# Nanobody mutations against a Sphingobium helix-turn-helix protein

The target is a helix-turn-helix domain-containing protein from Sphingobium.

Target sequence: MASNYPNSPGAYPVDTSIAAADAVAPSVSYLQKLILAVLRSVGAYGATGDEIAERLGWERFRVRPRTSELRVLRKIVDSGARRKSQSGIASIVWVLAEHAPKGGDA

Starting nanobody sequence: QVQLVESGGGLVQPGGRLRLSCAASGFTSSIDFTQWYRQSPGTERELVAAIYSGDGSTDYGDSVKGRFTISRDNAKTTVYLEMNSLKPEDTATYYCSAYDGLRLYWGRGTQVTVSS

Predicted structure:
Amino acid sequence: MASNYPNSPGAYPVDTSIAAADAVAPSVSYLQKLILAVLRSVGAYGATGDEIAERLGWERFRVRPRTSELRVLRKIVDSGARRKSQSGIASIVWVLAEHAPKGGDA
Amino acid sequence: QVQLVESGGGLVQPGGRLRLSCAASGFTSSIDFTQWYRQSPGTERELVAAIYSGDGSTDYGDSVKGRFTISRDNAKTTVYLEMNSLKPEDTATYYCSAYDGLRLYWGRGTQVTVSS
Repeated sequence: MASNYPNSPGAYPVDTSIAAADAVAPSVSYLQKLILAVLRSVGAYGATGDEIAERLGWERFRVRPRTSELRVLRKIVDSGARRKSQSGIASIVWVLAEHAPKGGDA
Repeated sequence: QVQLVESGGGLVQPGGRLRLSCAASGFTSSIDFTQWYRQSPGTERELVAAIYSGDGSTDYGDSVKGRFTISRDNAKTTVYLEMNSLKPEDTATYYCSAYDGLRLYWGRGTQVTVSS
């Protein structure tokens, strides 16, 4: 039995031990591609950093460096929406650049 | 009903080769990416390889680059890991994982043992 499967009922089978992947230094490009895959799957609805972490089974602190990089690369944008996450703090809802708000660029 | 089933593991001598398969079934959405991870007892899990359905690009862990190749059968939902020039340090349980746009699924793993 793989110890990395959470017991969350009705939830995603998320592996919270993916943090071990950093110890063997997976490329930053790989980590960014996983975030982009999540944001592609959620479309214009978007995802907060906590929602991204939950889908990937990452610890929450691992997401922000990747979203910061992706924002600089113009691959993701702040949608302008905010959602309250498990932390209780309203957080940026990220979307792929192709879902950027049109009238909200001001 | 969604399943990922790894197969092709076994015992092999150093320098040998194996081909692992990850068969996906029960998915109602297209798979966005598939990846292989491995873990030995007492060690941390490490990325082996990933393949992305959108552009077909791949990523490899540094310890396996040049020796392992990930590929996908476009006619089937099967992903392969060709493992060449196997070393004792490649001994691990190999796990397949796939993201279907809603959640990340994991298989139960297949054992690869490389021993002299």

All structures and effects on binding described here are computed rather than measured.

## Asp32Thr, Leu104Ile and Tyr105Ile

This mutant is expected to enhance affinity and becomes the working design. In CDR3, Leu104 only grazes the target, whereas Ile104 packs against target Leu56 and forms a backbone-to-backbone hydrogen bond with target Arg55. The pose shifts, and the binder gives up the Asp32 salt bridge to target Arg40, the Tyr105 contact with target Pro13 and the Gly101 hydrogen bond to target Ser41. The new backbone pairing may outweigh these losses, although no mutation is tested alone.

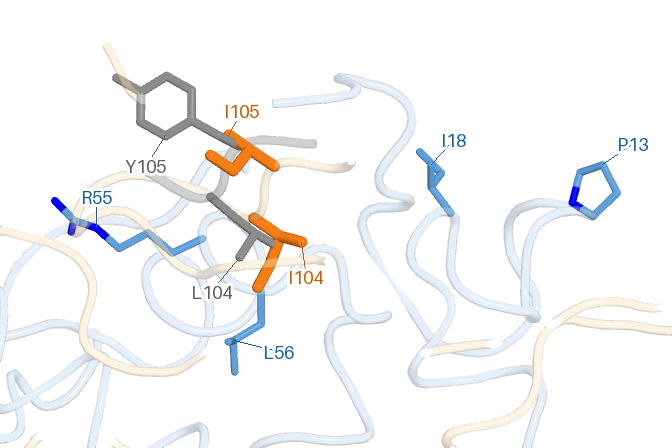
Leu104Ile and Tyr105Ile with target Pro13, Ile18, Arg55 and Leu56, showing old side chains in gray, new ones in orange and target residues in blue. These views use one predicted model apiece and draw its polar contacts as dashes; the text counts only contacts that most of the models share.

## Phe33Met, Tyr99Gln and Ile104Trp

Computed binding goes down sharply, and no reliable complex is obtained. In the working design, Phe33 covers target Leu34 and Ala37, while Tyr99 lies against target Val38 and hydrogen-bonds to target Ser41 and Arg55. Removing both rings while adding bulk beside target Leu56 probably spoils the fit to this helical surface.

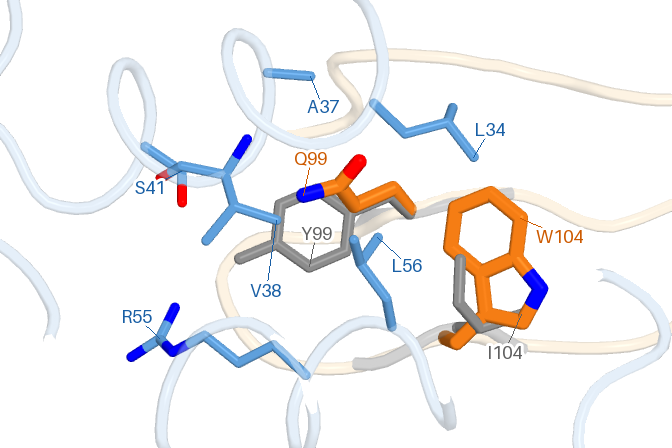
Tyr99Gln and Ile104Trp, overlaid on the working design's pose, near target Val38, Ser41, Arg55 and Leu56.

## Ala50Gly

The result is a large predicted loss, with no dependable binding mode. Ala50 in CDR2 rests against target Tyr30. Glycine removes the contacting methyl group and makes the backbone more flexible, either of which could loosen the site around that ring.

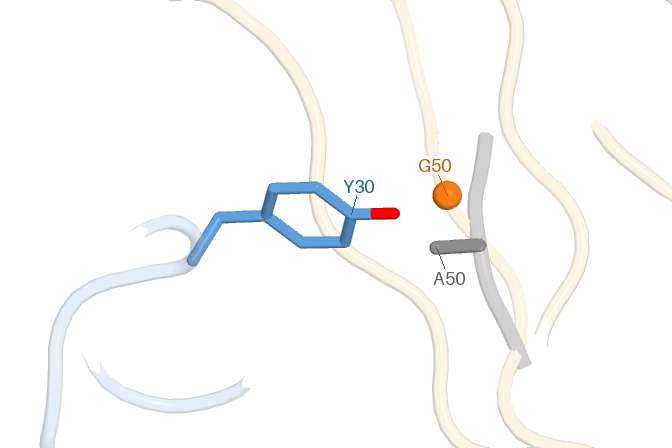
Ala50Gly beside target Tyr30.

## Thr32Val, Asp59Lys and Arg103Asp

These mutations are predicted to be strongly deleterious, and the binder cannot be placed with confidence. Its Thr32 and Arg103 make only marginal contacts in the working design, but Asp59 touches target Tyr30 and forms a salt bridge with target Lys33. Repulsion between the two lysines is a plausible contributor.

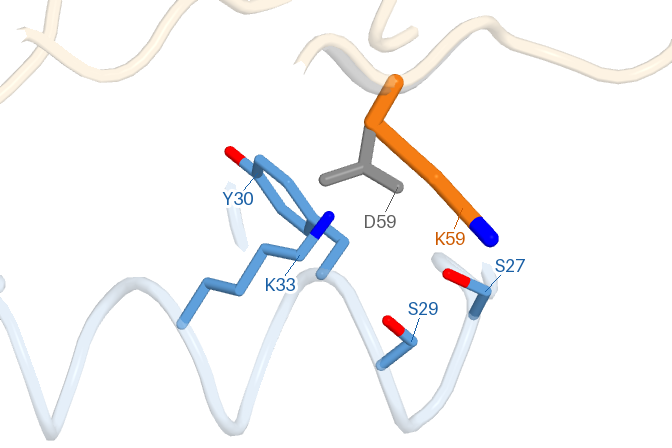
Asp59Lys, overlaid on the working design's pose, near target Tyr30 and Lys33.

## Tyr99Phe

This mutation is expected to reduce affinity greatly and leaves the complex poorly defined. Phenylalanine keeps the ring that meets target Val38 and Ser41 but lacks the hydroxyl. The hydrogen bonds from binder Tyr99 to target Ser41 and Arg55 therefore appear to supply something that packing alone cannot.

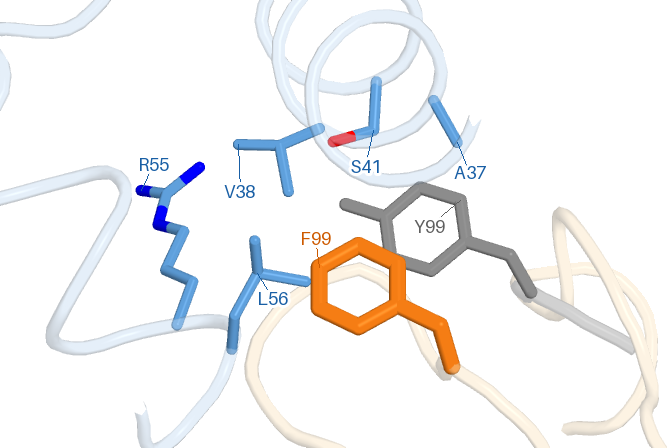
Tyr99Phe with target Val38, Ser41 and Arg55.

## Gly54Glu and Asp59Phe

Computed binding falls steeply, and no credible pose emerges. Binder Gly54 has no persistent target contact, but replacing it adds charge and may strain CDR2. Phe59, meanwhile, cannot retain the salt bridge to target Lys33. This pair does not separate the two effects.

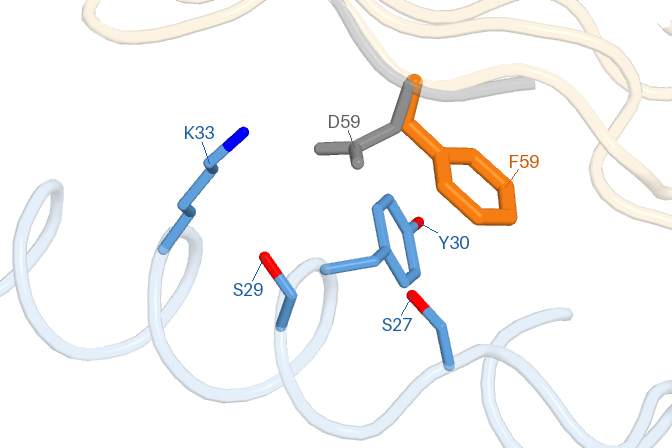
Asp59Phe, superposed on the earlier pose, with target Ser29, Tyr30 and Lys33.

## Asp59Ser and Ile104Leu

The mutant shows a large predicted loss and an uncertain pose. Serine removes the charge facing target Lys33 and offers little surface to target Tyr30. The return to binder Leu104 may also undo the backbone pairing with target Arg55, so both ends of the interface could suffer.

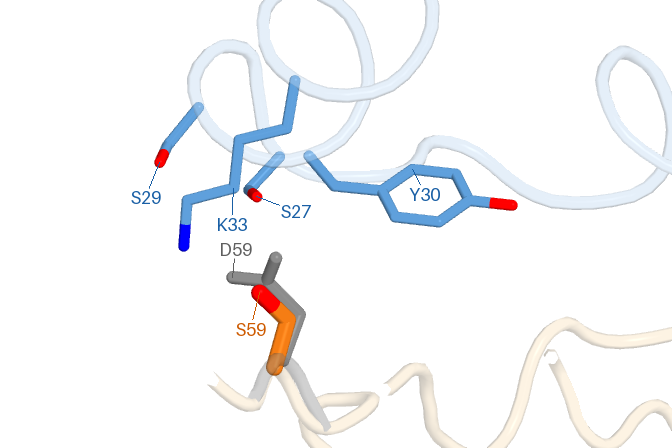
Asp59Ser, superposed on the earlier pose, with target Tyr30 and Lys33.

## Thr32Lys and Tyr52Phe

The pair is predicted to be highly deleterious, yielding no trustworthy complex. Lysine replaces a light contact with target Ala37 and brings positive charge near target Arg40, which may repel it. Binder Tyr52, which lies against target Lys33, loses only its hydroxyl, but neither mutation is isolated.

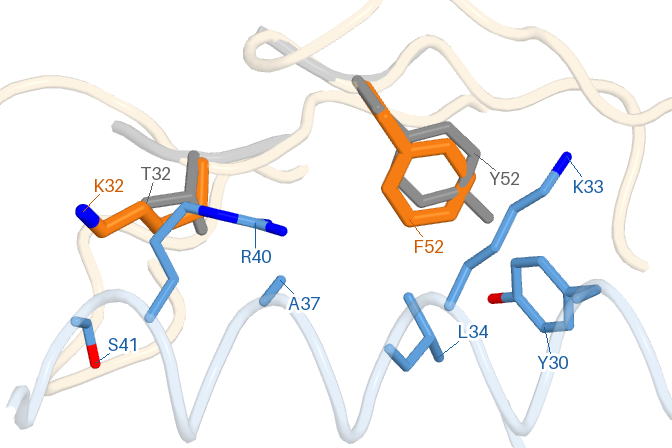
Tyr52Phe and Thr32Lys, overlaid on the earlier pose, near target Lys33, Ala37 and Arg40.

## Phe33Val, Tyr52Val and Ile104Trp

A marked reduction in affinity is expected, and the binding mode is unresolved. The valines are probably too short to replace the rings against target Lys33, Leu34 and Ala37. Tryptophan may also crowd target Leu56, although it is again accompanied by other mutations.

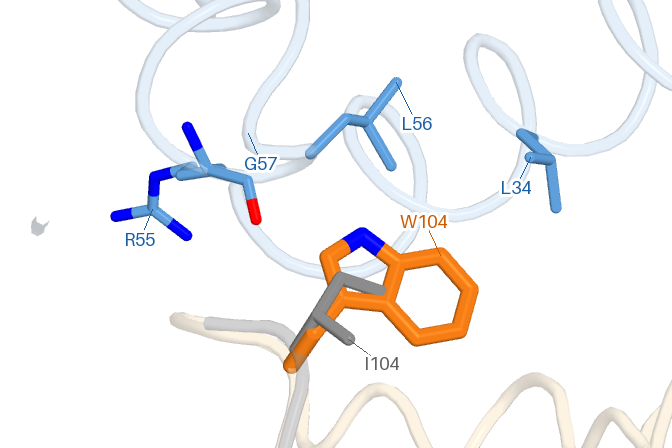
Ile104Trp, overlaid on the earlier pose, with target Leu34, Arg55 and Leu56.

## Tyr52Leu

Computed binding goes down. Leu52 keeps the contact with target Lys33 and adds target Tyr30, while binder Phe33 reaches target Leu56. However, the pose shifts, and the binder loses both the Tyr37 hydrogen bond to target Tyr30 and the Asp59 salt bridge to target Lys33. The added packing apparently does not compensate.

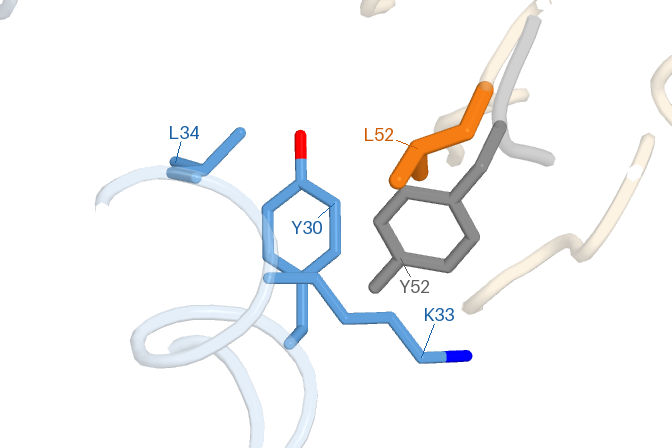
Tyr52Leu with target Tyr30, Lys33 and Leu34.

## Tyr52Phe and Asp59Phe

This combination gives a predicted gain and becomes the working design. Where Tyr52 contacts only target Lys33, Phe52 also reaches target Tyr30, Leu34 and Ala37. Phe59 packs against target Tyr30 and Lys33. That lysine loses its old salt bridge but gains one with binder Asp55, plus a hydrogen bond with binder Ser57. The bond between binder Tyr37 and target Tyr30 is lost.

The rings probably cover the lysine's hydrocarbon stem while polar neighbors satisfy its charged tip. Because each mutation appears earlier in a large predicted loss, either the former partners, Gly54Glu and Thr32Lys, are harmful or the two phenylalanines depend on each other.

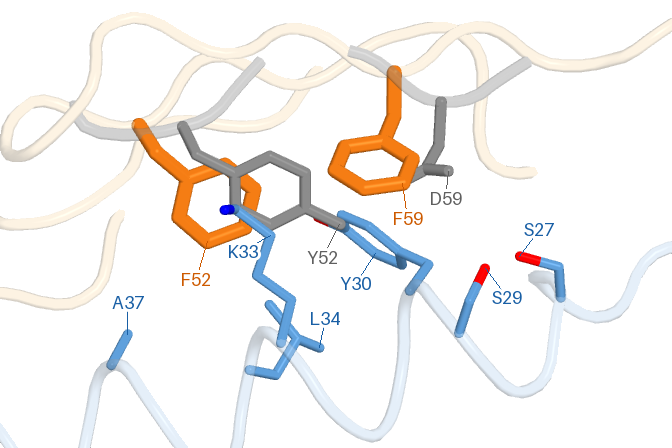
Tyr52Phe and Asp59Phe with target Tyr30, Lys33, Leu34 and Ala37.

## Gln35Tyr, Phe52Ala and Arg103Ile

Computed binding drops far below that of the working design, with no convincing pose. Alanine removes the broad contact of binder Phe52, and a bulky tyrosine may disrupt the hydrogen bond from binder Gln35 to target Tyr30. Binder Arg103 only brushes target Arg55 and seems a less likely cause.

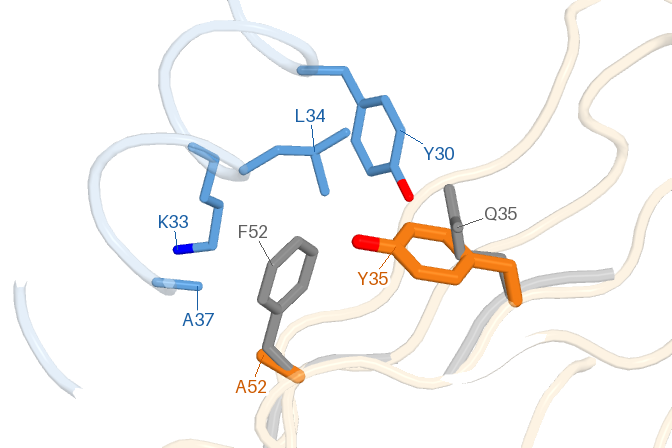
Gln35Tyr and Phe52Ala, superposed on the earlier pose, near target Tyr30, Lys33 and Leu34.

## Ala50Asn and Tyr99Met

The predicted loss is large, and the complex cannot be modelled reliably. Asparagine puts a larger, polar group against target Tyr30, while methionine cannot reproduce the tyrosine's hydrogen bonds to target Ser41 and Arg55. Either could be enough, given the sensitivity of both positions to single mutations.

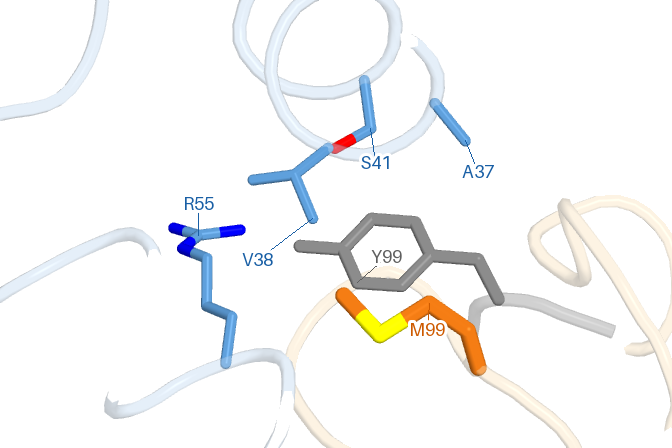
Tyr99Met with target Val38, Ser41 and Arg55.

## Ser29Gly and Thr32Asp

This mutant is predicted to be neutral and is not retained. Binder position 29 makes no lasting contact in either form. Asp32 packs against target Ala37 and restores the salt bridge to target Arg40. In the shifted pose, binder Tyr37 regains its bond to target Tyr30, and binder Phe59 meets target Ser29. These added contacts do not explain the lack of change.

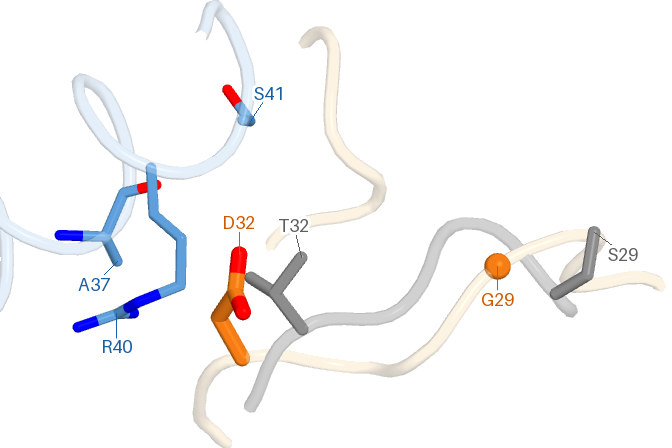
Thr32Asp and Ser29Gly with target Ala37, Arg40 and Ser41.

## Thr32Val, Phe52Leu and Gly101Lys

Together these are expected to reduce affinity substantially. Val32 rests on target Ala37, and Lys101 touches target Ser41 while keeping the backbone bond to target Arg55. Leu52, however, scarcely reaches target Lys33 and Leu34, and binder Asp55 and Ser57 both release that lysine. The weakened CDR2 contacts are the likeliest explanation, consistent with the result for Tyr52Leu.

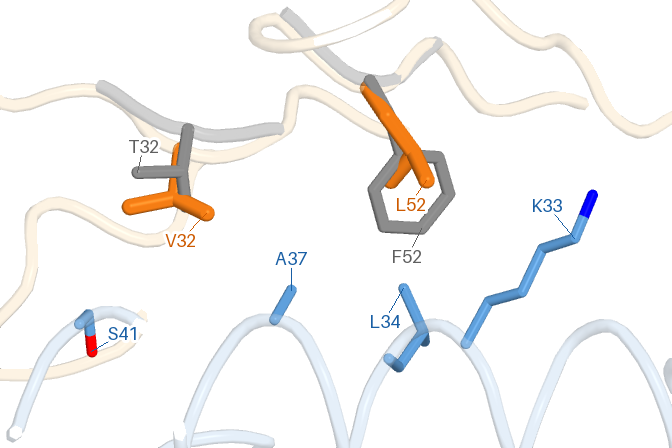
Phe52Leu and Thr32Val near target Lys33, Leu34 and Ala37, with the old binder overlaid on the new pose.

## Ser57Asp

Computed binding is essentially unchanged, so the working design keeps Ser57. Aspartate exchanges the hydrogen bond to target Lys33 for a salt bridge and packing. As the pose shifts, binder Phe59 gains target Ser29 and binder Leu47 loses target Pro26. A second carboxylate may add little to a lysine already paired with binder Asp55.

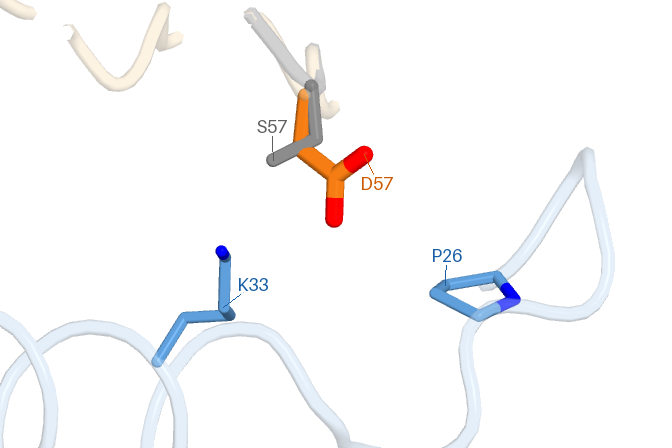
Ser57Asp with target Pro26 and Lys33, showing the old binder overlaid on the new pose.

## Phe52Gln

Glutamine is predicted to be severely deleterious, leaving no well-defined complex. Binder Phe52 sits among target Tyr30, Lys33, Leu34 and Ala37, and a flexible, polar amide is probably a poor match for this largely nonpolar patch.

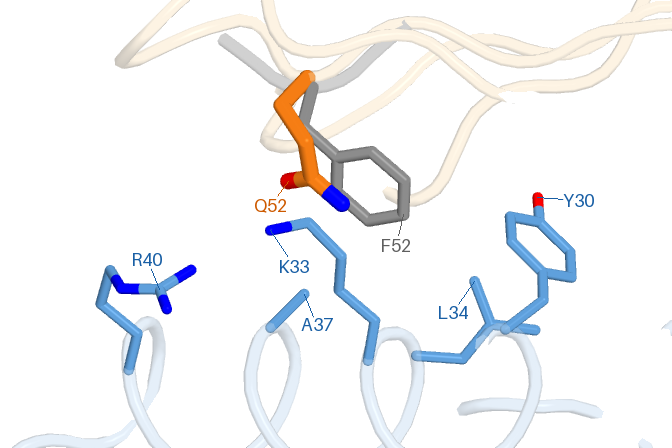
Phe52Gln, overlaid on the earlier pose, with target Tyr30, Lys33, Leu34 and Ala37.

## Thr32Leu

Computed binding goes up, and this mutant becomes the working design. Threonine hardly reaches target Ala37, whereas leucine packs against target Ala37, Arg40 and Ser41. Binder Phe59 also picks up target Ser29. A longer nonpolar side chain seems to cover this turn of helix more profitably than aspartate, whose salt bridge may be offset by the cost of shedding water.

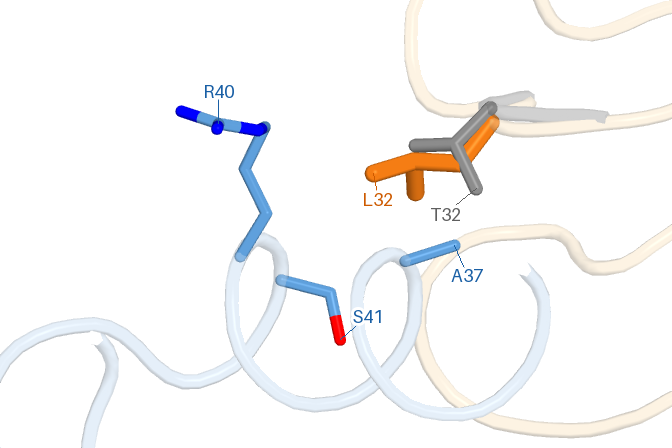
Thr32Leu near target Ala37, Arg40 and Ser41, with the old binder superposed on the new pose.

## Leu32Ala, Phe33Leu and Ser57Gln

This mutant gives a large predicted loss and no reliable pose. Alanine cuts back the packing of binder Leu32, leucine replaces the ring against target Leu34, Ala37 and Leu56, and glutamine may be too long to preserve the hydrogen bond to target Lys33. Their separate contributions are unknown.

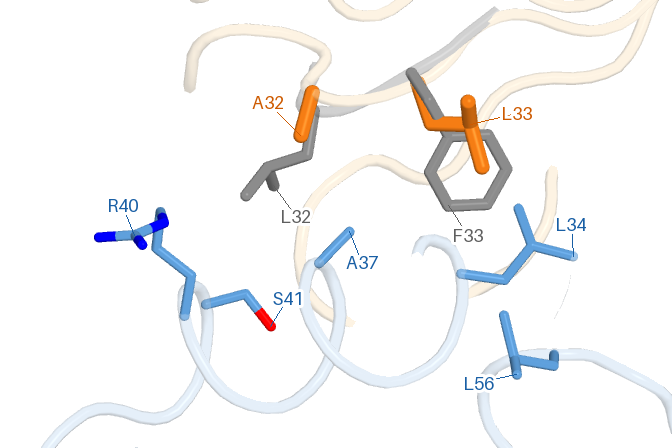
Phe33Leu and Leu32Ala, overlaid on the earlier pose, with target Leu34, Ala37, Arg40 and Leu56.

## Final design and interface preferences

The best design overall is the Thr32Leu mutant, whose computed binding is far above that of the starting nanobody. Relative to the start, it carries Asp32Leu, Tyr52Phe, Asp59Phe, Leu104Ile and Tyr105Ile, and its interface is predicted with confidence.

Final sequence: QVQLVESGGGLVQPGGRLRLSCAASGFTSSILFTQWYRQSPGTERELVAAIFSGDGSTFYGDSVKGRFTISRDNAKTTVYLEMNSLKPEDTATYYCSAYDGLRIIWGRGTQVTVSS

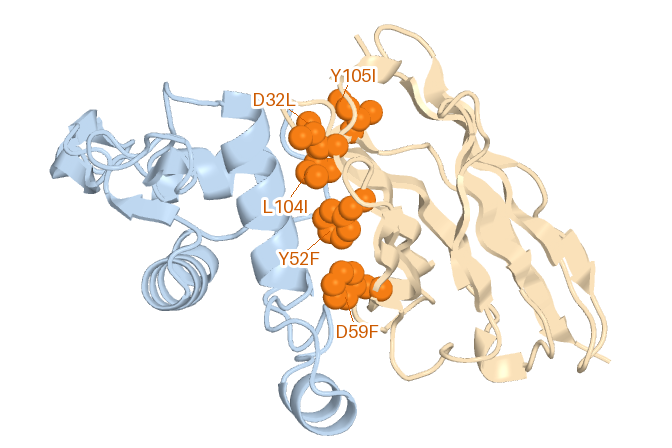
The final complex, with the target in pale blue, the binder in pale orange and side chains that differ from the start as orange spheres.

The predictions favor nonpolar coverage of the target's helical surface from Tyr30 to Ser41, supplied by leucine at binder position 32 and phenylalanines at 33, 52 and 59. Target Tyr30 is further enclosed by binder Leu47 and the small Ala50, with a hydrogen bond from binder Gln35.

Specific polar contacts border this packing. Binder Asp55 and Ser57 satisfy target Lys33. Binder position 99 favors tyrosine, whose hydroxyl appears necessary for engaging target Ser41 and Arg55. The backbones of binder Gly101 and Ile104 also bond to that arginine, and the isoleucine rests on target Leu56.

The predictions disfavor removing the hydroxyl at binder position 99, glycine at 50, and leucine or glutamine in place of the ring at 52. Lysine at 32 or 59, tryptophan at 104 and nonaromatic residues at 33 also look unfavorable, although that evidence comes only from combined mutations. Extra salt bridges to target Arg40 or Lys33 bring no predicted gain.